User: The target is a DUF600 family protein from Sphingomonas: MVTDGSAPDAALHALCQAIVGDIVYATRDWELIVLVFELEGRTRDFGYVFETGDRWEAETPENWDVLSLAKAFRASTAQPGAPGWKKCLLRIERASGAVQVDFDHSGEKWQPDYADPAAFARRLRDWPR
The starting design is a 76-residue minibinder: MLTLEEIKRENGDIPFKIRIEDEDDPDGDSYREYLIAGDGDIFYFDEDSDRWALVPEEKRDEVYEELEDDDPLELR

In silico complex, binder last:
Amino acid sequence: MVTDGSAPDAALHALCQAIVGDIVYATRDWELIVLVFELEGRTRDFGYVFETGDRWEAETPENWDVLSLAKAFRASTAQPGAPGWKKCLLRIERASGAVQVDFDHSGEKWQPDYADPAAFARRLRDWPR
Amino acid sequence: MLTLEEIKRENGDIPFKIRIEDEDDPDGDSYREYLIAGDGDIFYFDEDSDRWALVPEEKRDEVYEELEDDDPLELR
């Protein structure tokens, strides 16, 4: 049998483990963690934690290790001769253990909607697979 | 200078928390943190006091410019 472990898969796993182990999330009964990492140029992150009963809060990880691992994940996805992605959306579901990653190469996705923040949070919660 | 609990009491819900790399320390692990409350008040985190401070109303546009850096040179 050929073992097909890849650097992106390993880096994503390490990133997700660091997120779910971060005190911001480990002390909550979360159902879904959503994080947007913008990693081209100045590093930015924002996100949400969703709990039962349609409760949610804006949260980011506390440990800087998460941002380092996000940068390592981005580096692991690099392709020769291609520009890298600018943002990624990461969704982690507690019950299933499912992880979803979506990439944005143009910078147009996941722009915060400061006029309707609840609709924005819900759009990220329900982001298509 | 306020705690998160004091902000929630005075300003209500806080639908945005955003971290952004500090341009003045590119080699360090320094990040700015902002909260944006539902009523429009913006707070930054002050590491020295371990508390949040209100961004003056006249400085709000500068924060939004920093947070919307996907096209920083187009109209500025």
């Amino acid at each position: 049998m050929v073992t097909d472990g890849s650097a992106p898969d390993a880096a994503l796993h390490a990133l997700c483990q660091a997120i779910v182990g971060d005190i911001v999330y480990a002390t909550r009964d979360w159902e879904l963690i959503v994080l947007v990492f913008e990693l081209e140029g100045r590093t930015r992150d924002f996100g949400y934690v969703f709990e039962t009963g349609d409760r949610w809060e804006a949260e980011t990880p506390e440990n800087w290790d998460v941002l380092s691992l996000a940068k390592a994940f981005r580096a692991s996805t690099a392709q020769p001769g291609a520009p890298g992605w600018k943002k990624c959306l990461l969704r982690i579901e507690r019950a299933s253990g499912a992880v979803q990653v979506d990439f944005d190469h143009s910078g147009e996705k996941w722009q915060p909607d400061y006029a309707d923040p609840a609709a924005f949070a819900r759009r990220l919660r329900d982001w298509p697979r | 200078m306020l705690t998160l609990e004091e902000i929630k009491r005075e300003n209500g819900d806080i639908p945005f928390k955003i971290r952004i790399e500090d341009e003045d320390d590119p080699d360090g692990d320094s990040y700015r943190e902002y909260l944006i409350a539902g009523d429009g008040d913006i707070f930054y985190f002050d590491e020295d006091s371990d508390r949040w401070a209100l961004v003056p109303e006249e400085k709000r546009d500068e924060v939004y410019e920093e947070l919307e850096d996907d096209d920083p040179l187009e109209l500025r």
Where do they meet?

Advisor: The binder's first strand pairs with target Thr43 and Asp45. Binder Lys17 and Arg19 form salt bridges with target Glu59 and Asp45, respectively, while binder Phe16, Ile36 and Tyr64 gather around target Tyr114. All structures and outcomes here are computed predictions, untested by experiment.

User: Does arginine in place of Asp69 make this binder stickier?

Advisor: Yes, it is predicted to be stickier, and becomes the incumbent, the design that subsequent edits build on. Position 69 loses its salt bridge to target Arg44 but still touches it. The gain may arise elsewhere: binder Lys17 now rests against target Thr60, and binder Arg19 and Glu33 replace Asp29 against target Trp64.

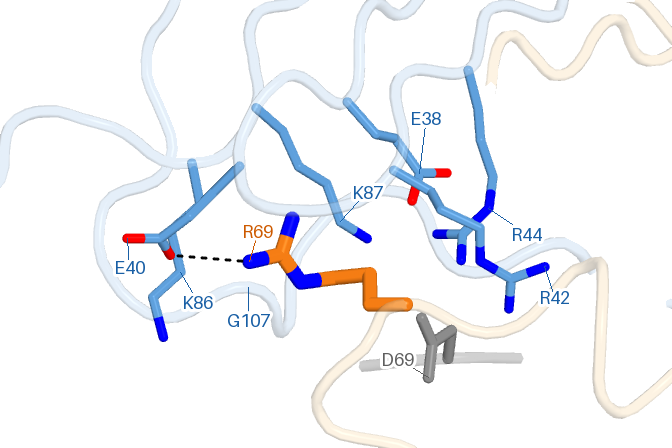
Arginine in place of Asp69 near target Arg42 and Arg44, with the old side chain gray, the new orange and target residues blue. Here and below, any dashes link polar atoms that lie close in one sampled model; the discussion ignores those that don't recur across predictions.

User: True or false: with threonine in place of Ile18, it no longer binds as well as the incumbent.

Advisor: False; predicted binding is about equal, so the incumbent stays. Isoleucine only grazes the target, whereas threonine hydrogen-bonds to the backbone of target Asp45. Binder Phe16 loses target Pro117 and Phe120, possibly offsetting that.

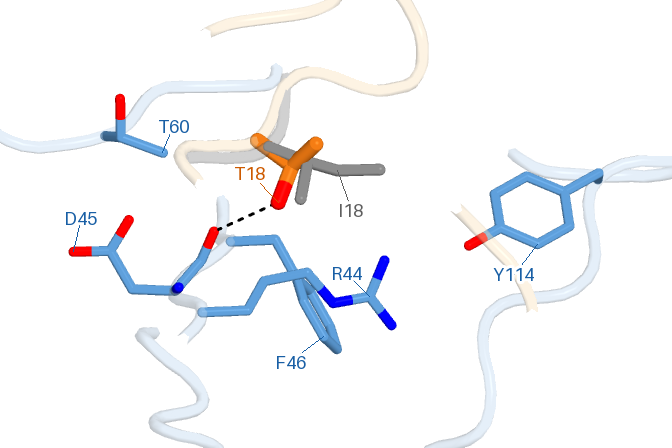
Threonine in place of Ile18, near target Asp45 and Phe46.

User: Estimate the effect of tryptophan in place of Tyr31, asparagine of Glu33, valine of Glu65 and serine of Asp70.

Advisor: They likely impair binding. Position 31 still meets target Trp64, but the shorter Asn33 hardly reaches it, a possible cause. Neither Val65 nor Ser70 holds a steady contact.

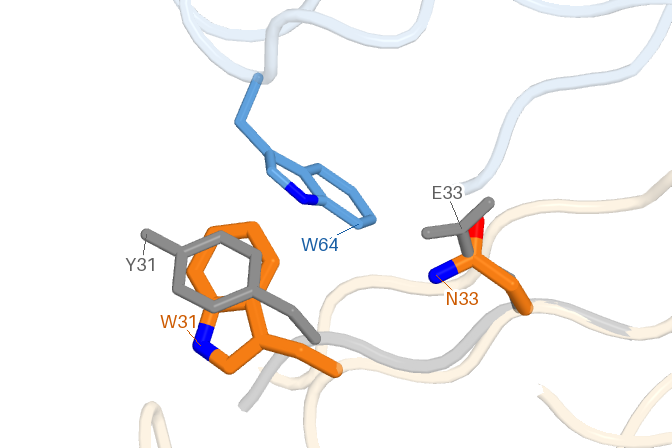
Tryptophan in place of Tyr31 and asparagine of Glu33, beside target Trp64.

User: With histidine in place of Arg19, does the binder attach better?

Advisor: No, it is predicted to attach less well. Histidine keeps the strand pairing and hydrogen-bonds to target Asp45, but loses the salt bridge and the bonds to the backbone of target Pro61, Glu62 and Asn63. Arginine's reach and branched, charged tip probably suit this loop.

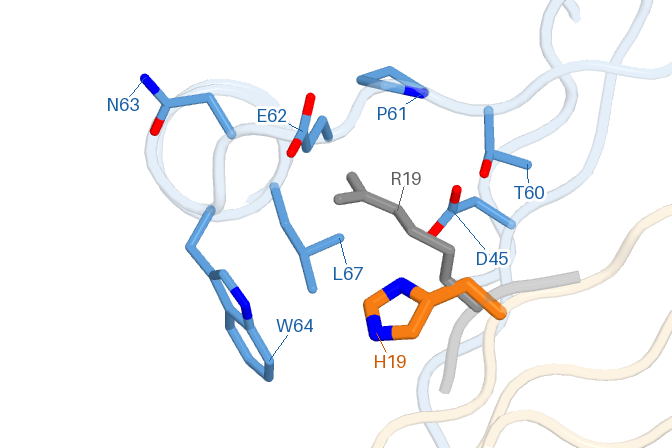
Histidine in place of Arg19, near target Asp45, Pro61, Glu62 and Asn63.

User: Should I expect lysine in place of Ile36 to leave binding intact, or change it?

Advisor: Expect a large change for the worse. Either residue touches target Tyr114, but binder Tyr64 now loses that ring. A charge probably disrupts this hydrophobic cluster.

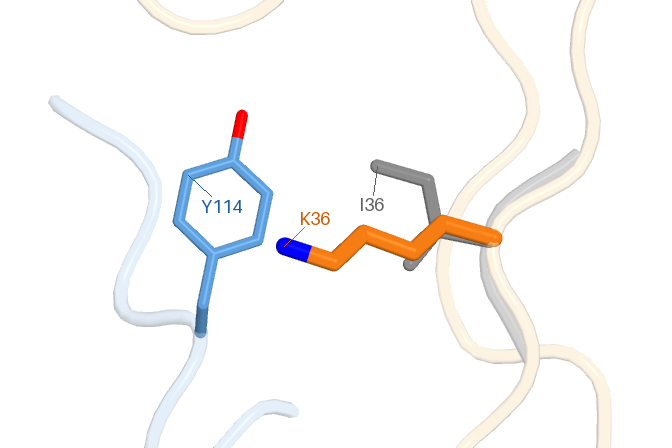
Lysine in place of Ile36, beside target Tyr114.

User: Does phenylalanine in place of Arg69 make it stickier?

Advisor: No, less sticky in the prediction. The side chain leaves target Arg44 for Pro112 and Tyr114. Meanwhile binder Pro15 and Lys17 lose their packing against target Trp56 and Thr60, which may outweigh the new contacts.

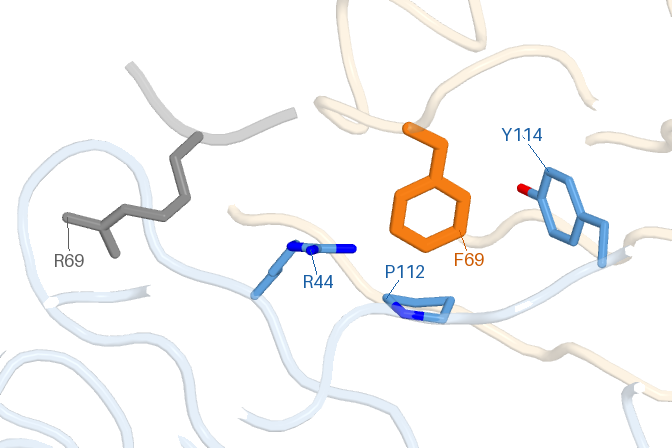
Phenylalanine in place of Arg69, with the old binder overlaid on the new pose, near target Arg44, Pro112 and Tyr114.

User: True or false: binding falls with alanine in place of Ile14, glutamate of Lys17, serine of Glu68 and glutamate of Asp71.

Advisor: True, modelled binding is far weaker. Position 17 trades its salt bridge with target Glu59 for an encounter between like charges. The other positions scarcely touch the target, so repulsion is plausible, though this variant does not isolate it.

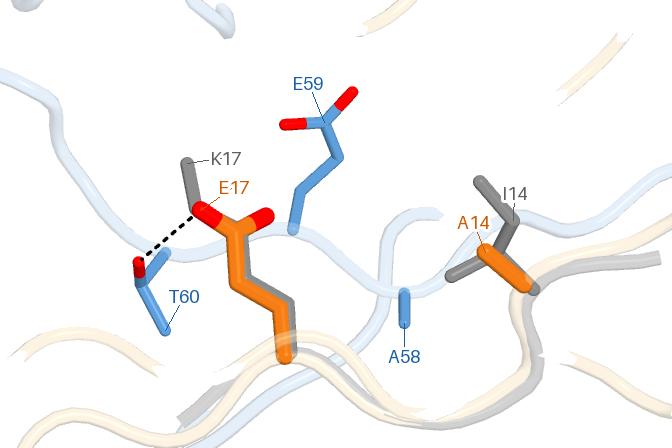
Glutamate in place of Lys17 and alanine of Ile14, near target Ala58, Glu59 and Thr60.

User: Estimate whether arginine in place of Tyr64 improves, impairs or maintains binding.

Advisor: It likely impairs it. Tyrosine lies against target Tyr114, while arginine finds no lasting partner, suggesting that the contact between rings matters.

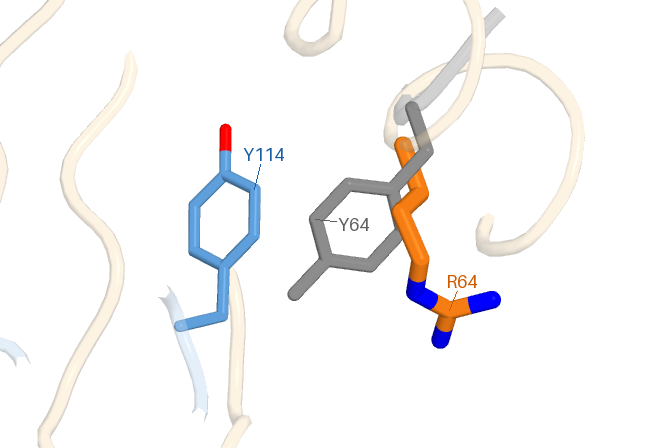
Arginine in place of Tyr64, near target Tyr114.

User: Does it attach better with serine in place of Lys17, leucine of Tyr31, tyrosine of Arg32 and methionine of Glu33?

Advisor: No, it is predicted to attach far less well. The salt bridge to target Glu59 disappears, and binder positions 19, 31 and 33 release target Trp64. Removing binder Arg32's like charge near target Arg42 apparently cannot compensate.

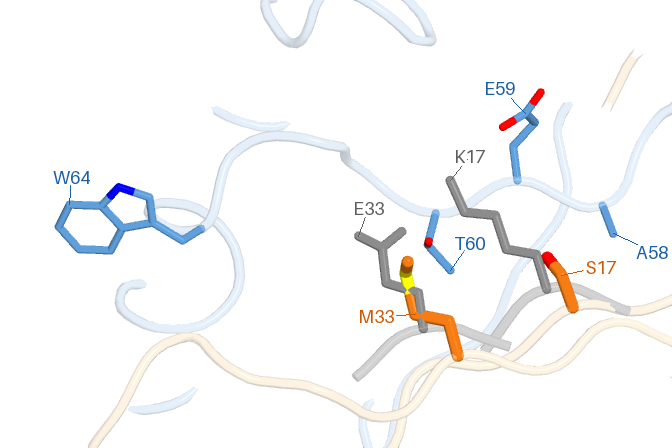
Serine in place of Lys17 and methionine of Glu33, near target Glu59 and Trp64.

User: Should tryptophan in place of Asp70 leave binding intact, or change it?

Advisor: Expect a change for the worse. Aspartate only brushes target Arg42 and tryptophan makes no stable contact, so local contacts explain little. Farther away, binder Arg19 and Glu33 lose target Trp64.

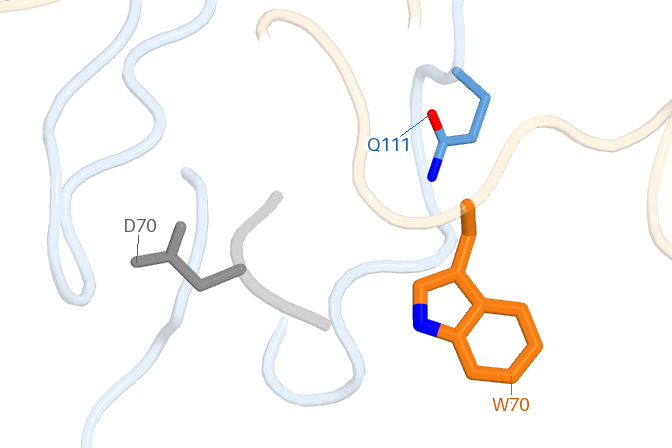
Tryptophan in place of Asp70, with the old binder overlaid on the new pose, near target Gln111.

User: Is it stickier with leucine in place of Pro15, lysine of Tyr31, isoleucine of Leu67 and valine of Glu74?

Advisor: Yes, stickier by prediction, and all four edits enter the incumbent. Leu15 keeps target Pro117 but drops Tyr48 and Trp56, Lys31 retains target Trp64, and Val74 makes no steady contact. New backbone hydrogen bonds join binder Ile67 to target Arg44 and binder Ile14 to target Ala58. These may help, but no single edit can be credited.

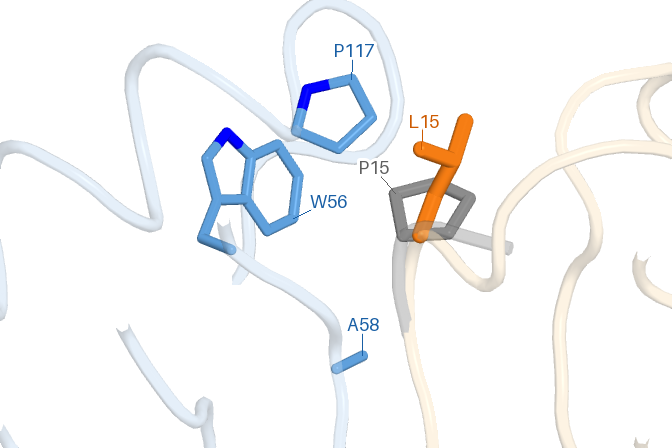
Leucine in place of Pro15, near target Trp56, Ala58 and Pro117.

User: True or false: with glycine in place of Asp70, it binds less well than this incumbent.

Advisor: False; computed binding is similar, and Asp70 stays. In this incumbent, aspartate has a salt bridge to target Arg44 and a backbone bond to Arg42, but sits near target Glu38. Glycine sheds both attraction and repulsion, which may cancel.

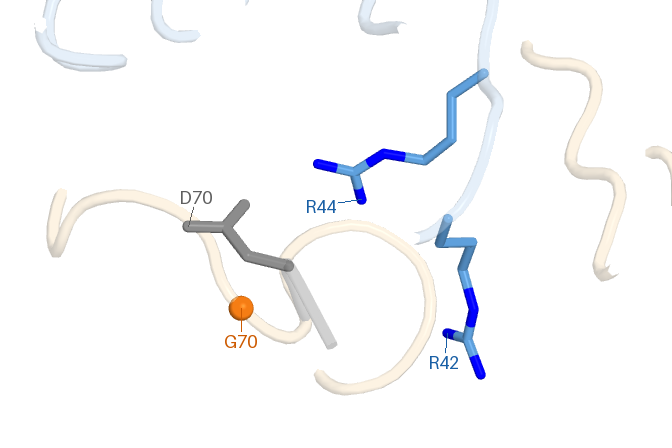
Glycine in place of Asp70, near target Arg42 and Arg44.

User: Estimate what threonine in place of Ile18 does on this background.

Advisor: It likely maintains binding, and is not kept. Packing against target Arg44 and Phe46 gives way to a hydrogen bond with the backbone of target Asp45, apparently an even trade.

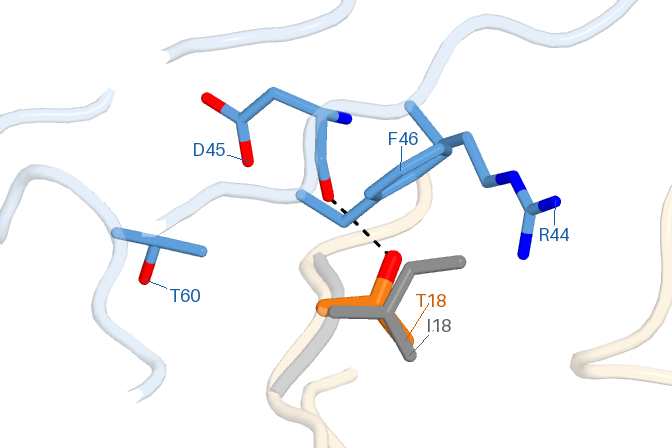
Threonine in place of Ile18, near target Arg44, Asp45 and Phe46.

User: Does it attach better with threonine in place of Ile18, glutamine of both Glu21 and Glu33, and glutamate of Leu54?

Advisor: No, predicted attachment is about as before, and the incumbent stands. Thr18 repeats its trade, Gln21 keeps the backbone pairing with target Thr43, and Gln33 still meets target Trp64, so neither glutamate's charge seems essential. Position 54 has no steady target partner.

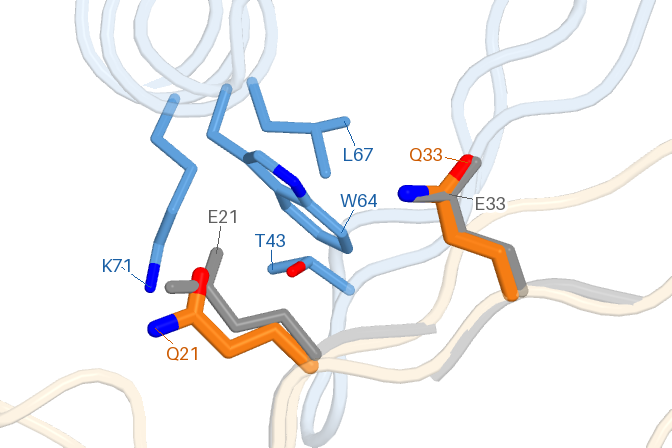
Glutamine in place of Glu21 and Glu33, near target Thr43 and Trp64.

User: Should I expect a change with arginine in place of Lys8, histidine of Glu66, tyrosine of Glu68 and leucine of Arg69?

Advisor: Expect binding to stay intact; the edits are not carried forward. Arg8 preserves the salt bridge to target Glu57, and His66 replaces one to target Arg42 with a hydrogen bond. Tyr68 adds target Pro112, perhaps balancing the loss of target Arg44 by binder positions 69 and 70.

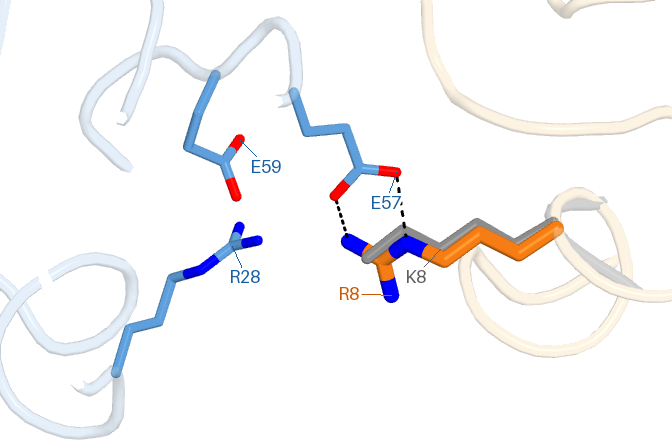
Arginine in place of Lys8, near target Arg28 and Glu57.

User: Is it stickier with phenylalanine in place of Ile14, isoleucine of both Arg19 and Lys31, and methionine of Glu68?

Advisor: No, it is predicted to be far less sticky. Phe14 and Met68 gain contacts, and Ile31 keeps target Trp64. Ile19, however, cannot form the salt bridge to target Asp45 or the hydrogen bonds to the target loop. That echoes the histidine variant, although the other edits may contribute.

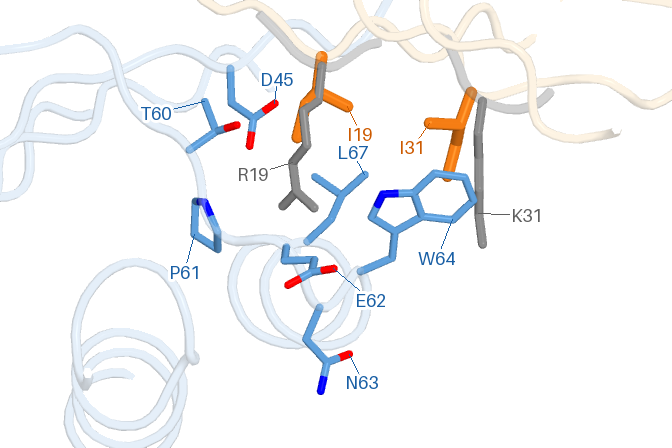
Isoleucine in place of Arg19 and Lys31, near target Asp45, Pro61 and Trp64.

User: True or false: binding falls with tryptophan in place of Leu4, proline of Lys8, arginine of Lys17 and glutamate of Asp70.

Advisor: True, predicted binding falls sharply. The incumbent's Lys8, Lys17 and Asp70 all form salt bridges, but this variant cannot be placed reliably, so its contacts are unknown. Proline might disturb the binder's first helix.

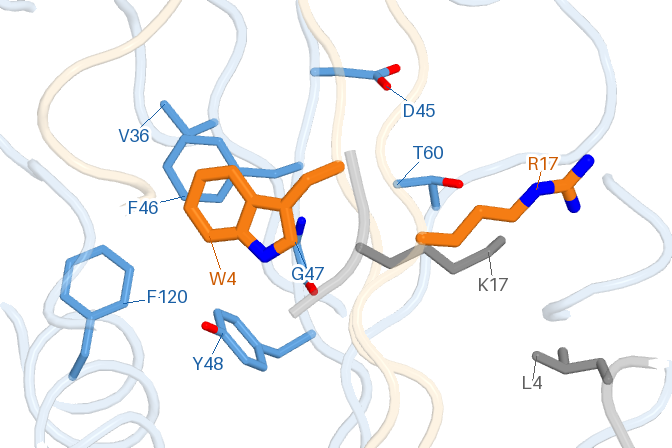
Arginine in place of Lys17 and tryptophan of Leu4, overlaid on the incumbent's pose, near target Phe46, Tyr48 and Thr60.

User: Which design comes out best?

Advisor: The strongest predicted binder carries Leu15, Lys31, Ile67, Arg69 and Val74, and has a confidently modelled interface: MLTLEEIKRENGDILFKIRIEDEDDPDGDSKREYLIAGDGDIFYFDEDSDRWALVPEEKRDEVYEEIERDDPLVLR

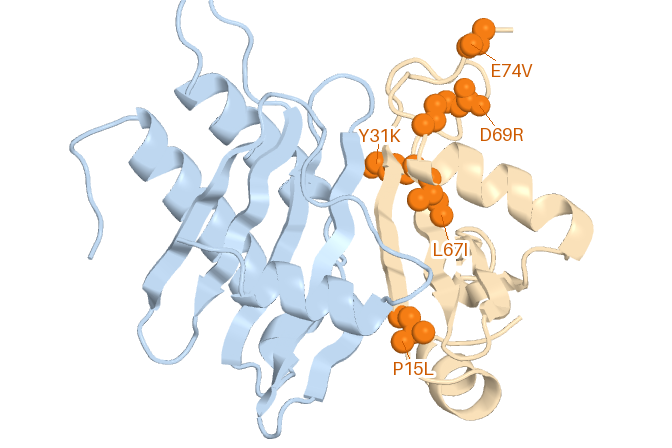
The final complex, with the target pale blue, the binder pale orange and side chains that differ from the start as orange spheres.

User: What does this target want from a binder?

Advisor: The predictions favor a strand paired with target Thr43 and Asp45, carrying lysine at 17 for target Glu59 and arginine at 19 for target Asp45 and the loop from Pro61 to Asn63. They also favor hydrophobic Phe16, Ile36 and Tyr64 around target Tyr114, and side chains at 31 and 33 long enough to reach target Trp64.

Binder position 18 tolerates threonine, 21 and 33 glutamine, and 70 glycine. The predictions argue against shortening Arg19, placing a positive charge at 36 or 64, and putting large aromatics at 69 or 70. Removing Lys17's positive charge also looks costly, though that evidence comes only from combined edits.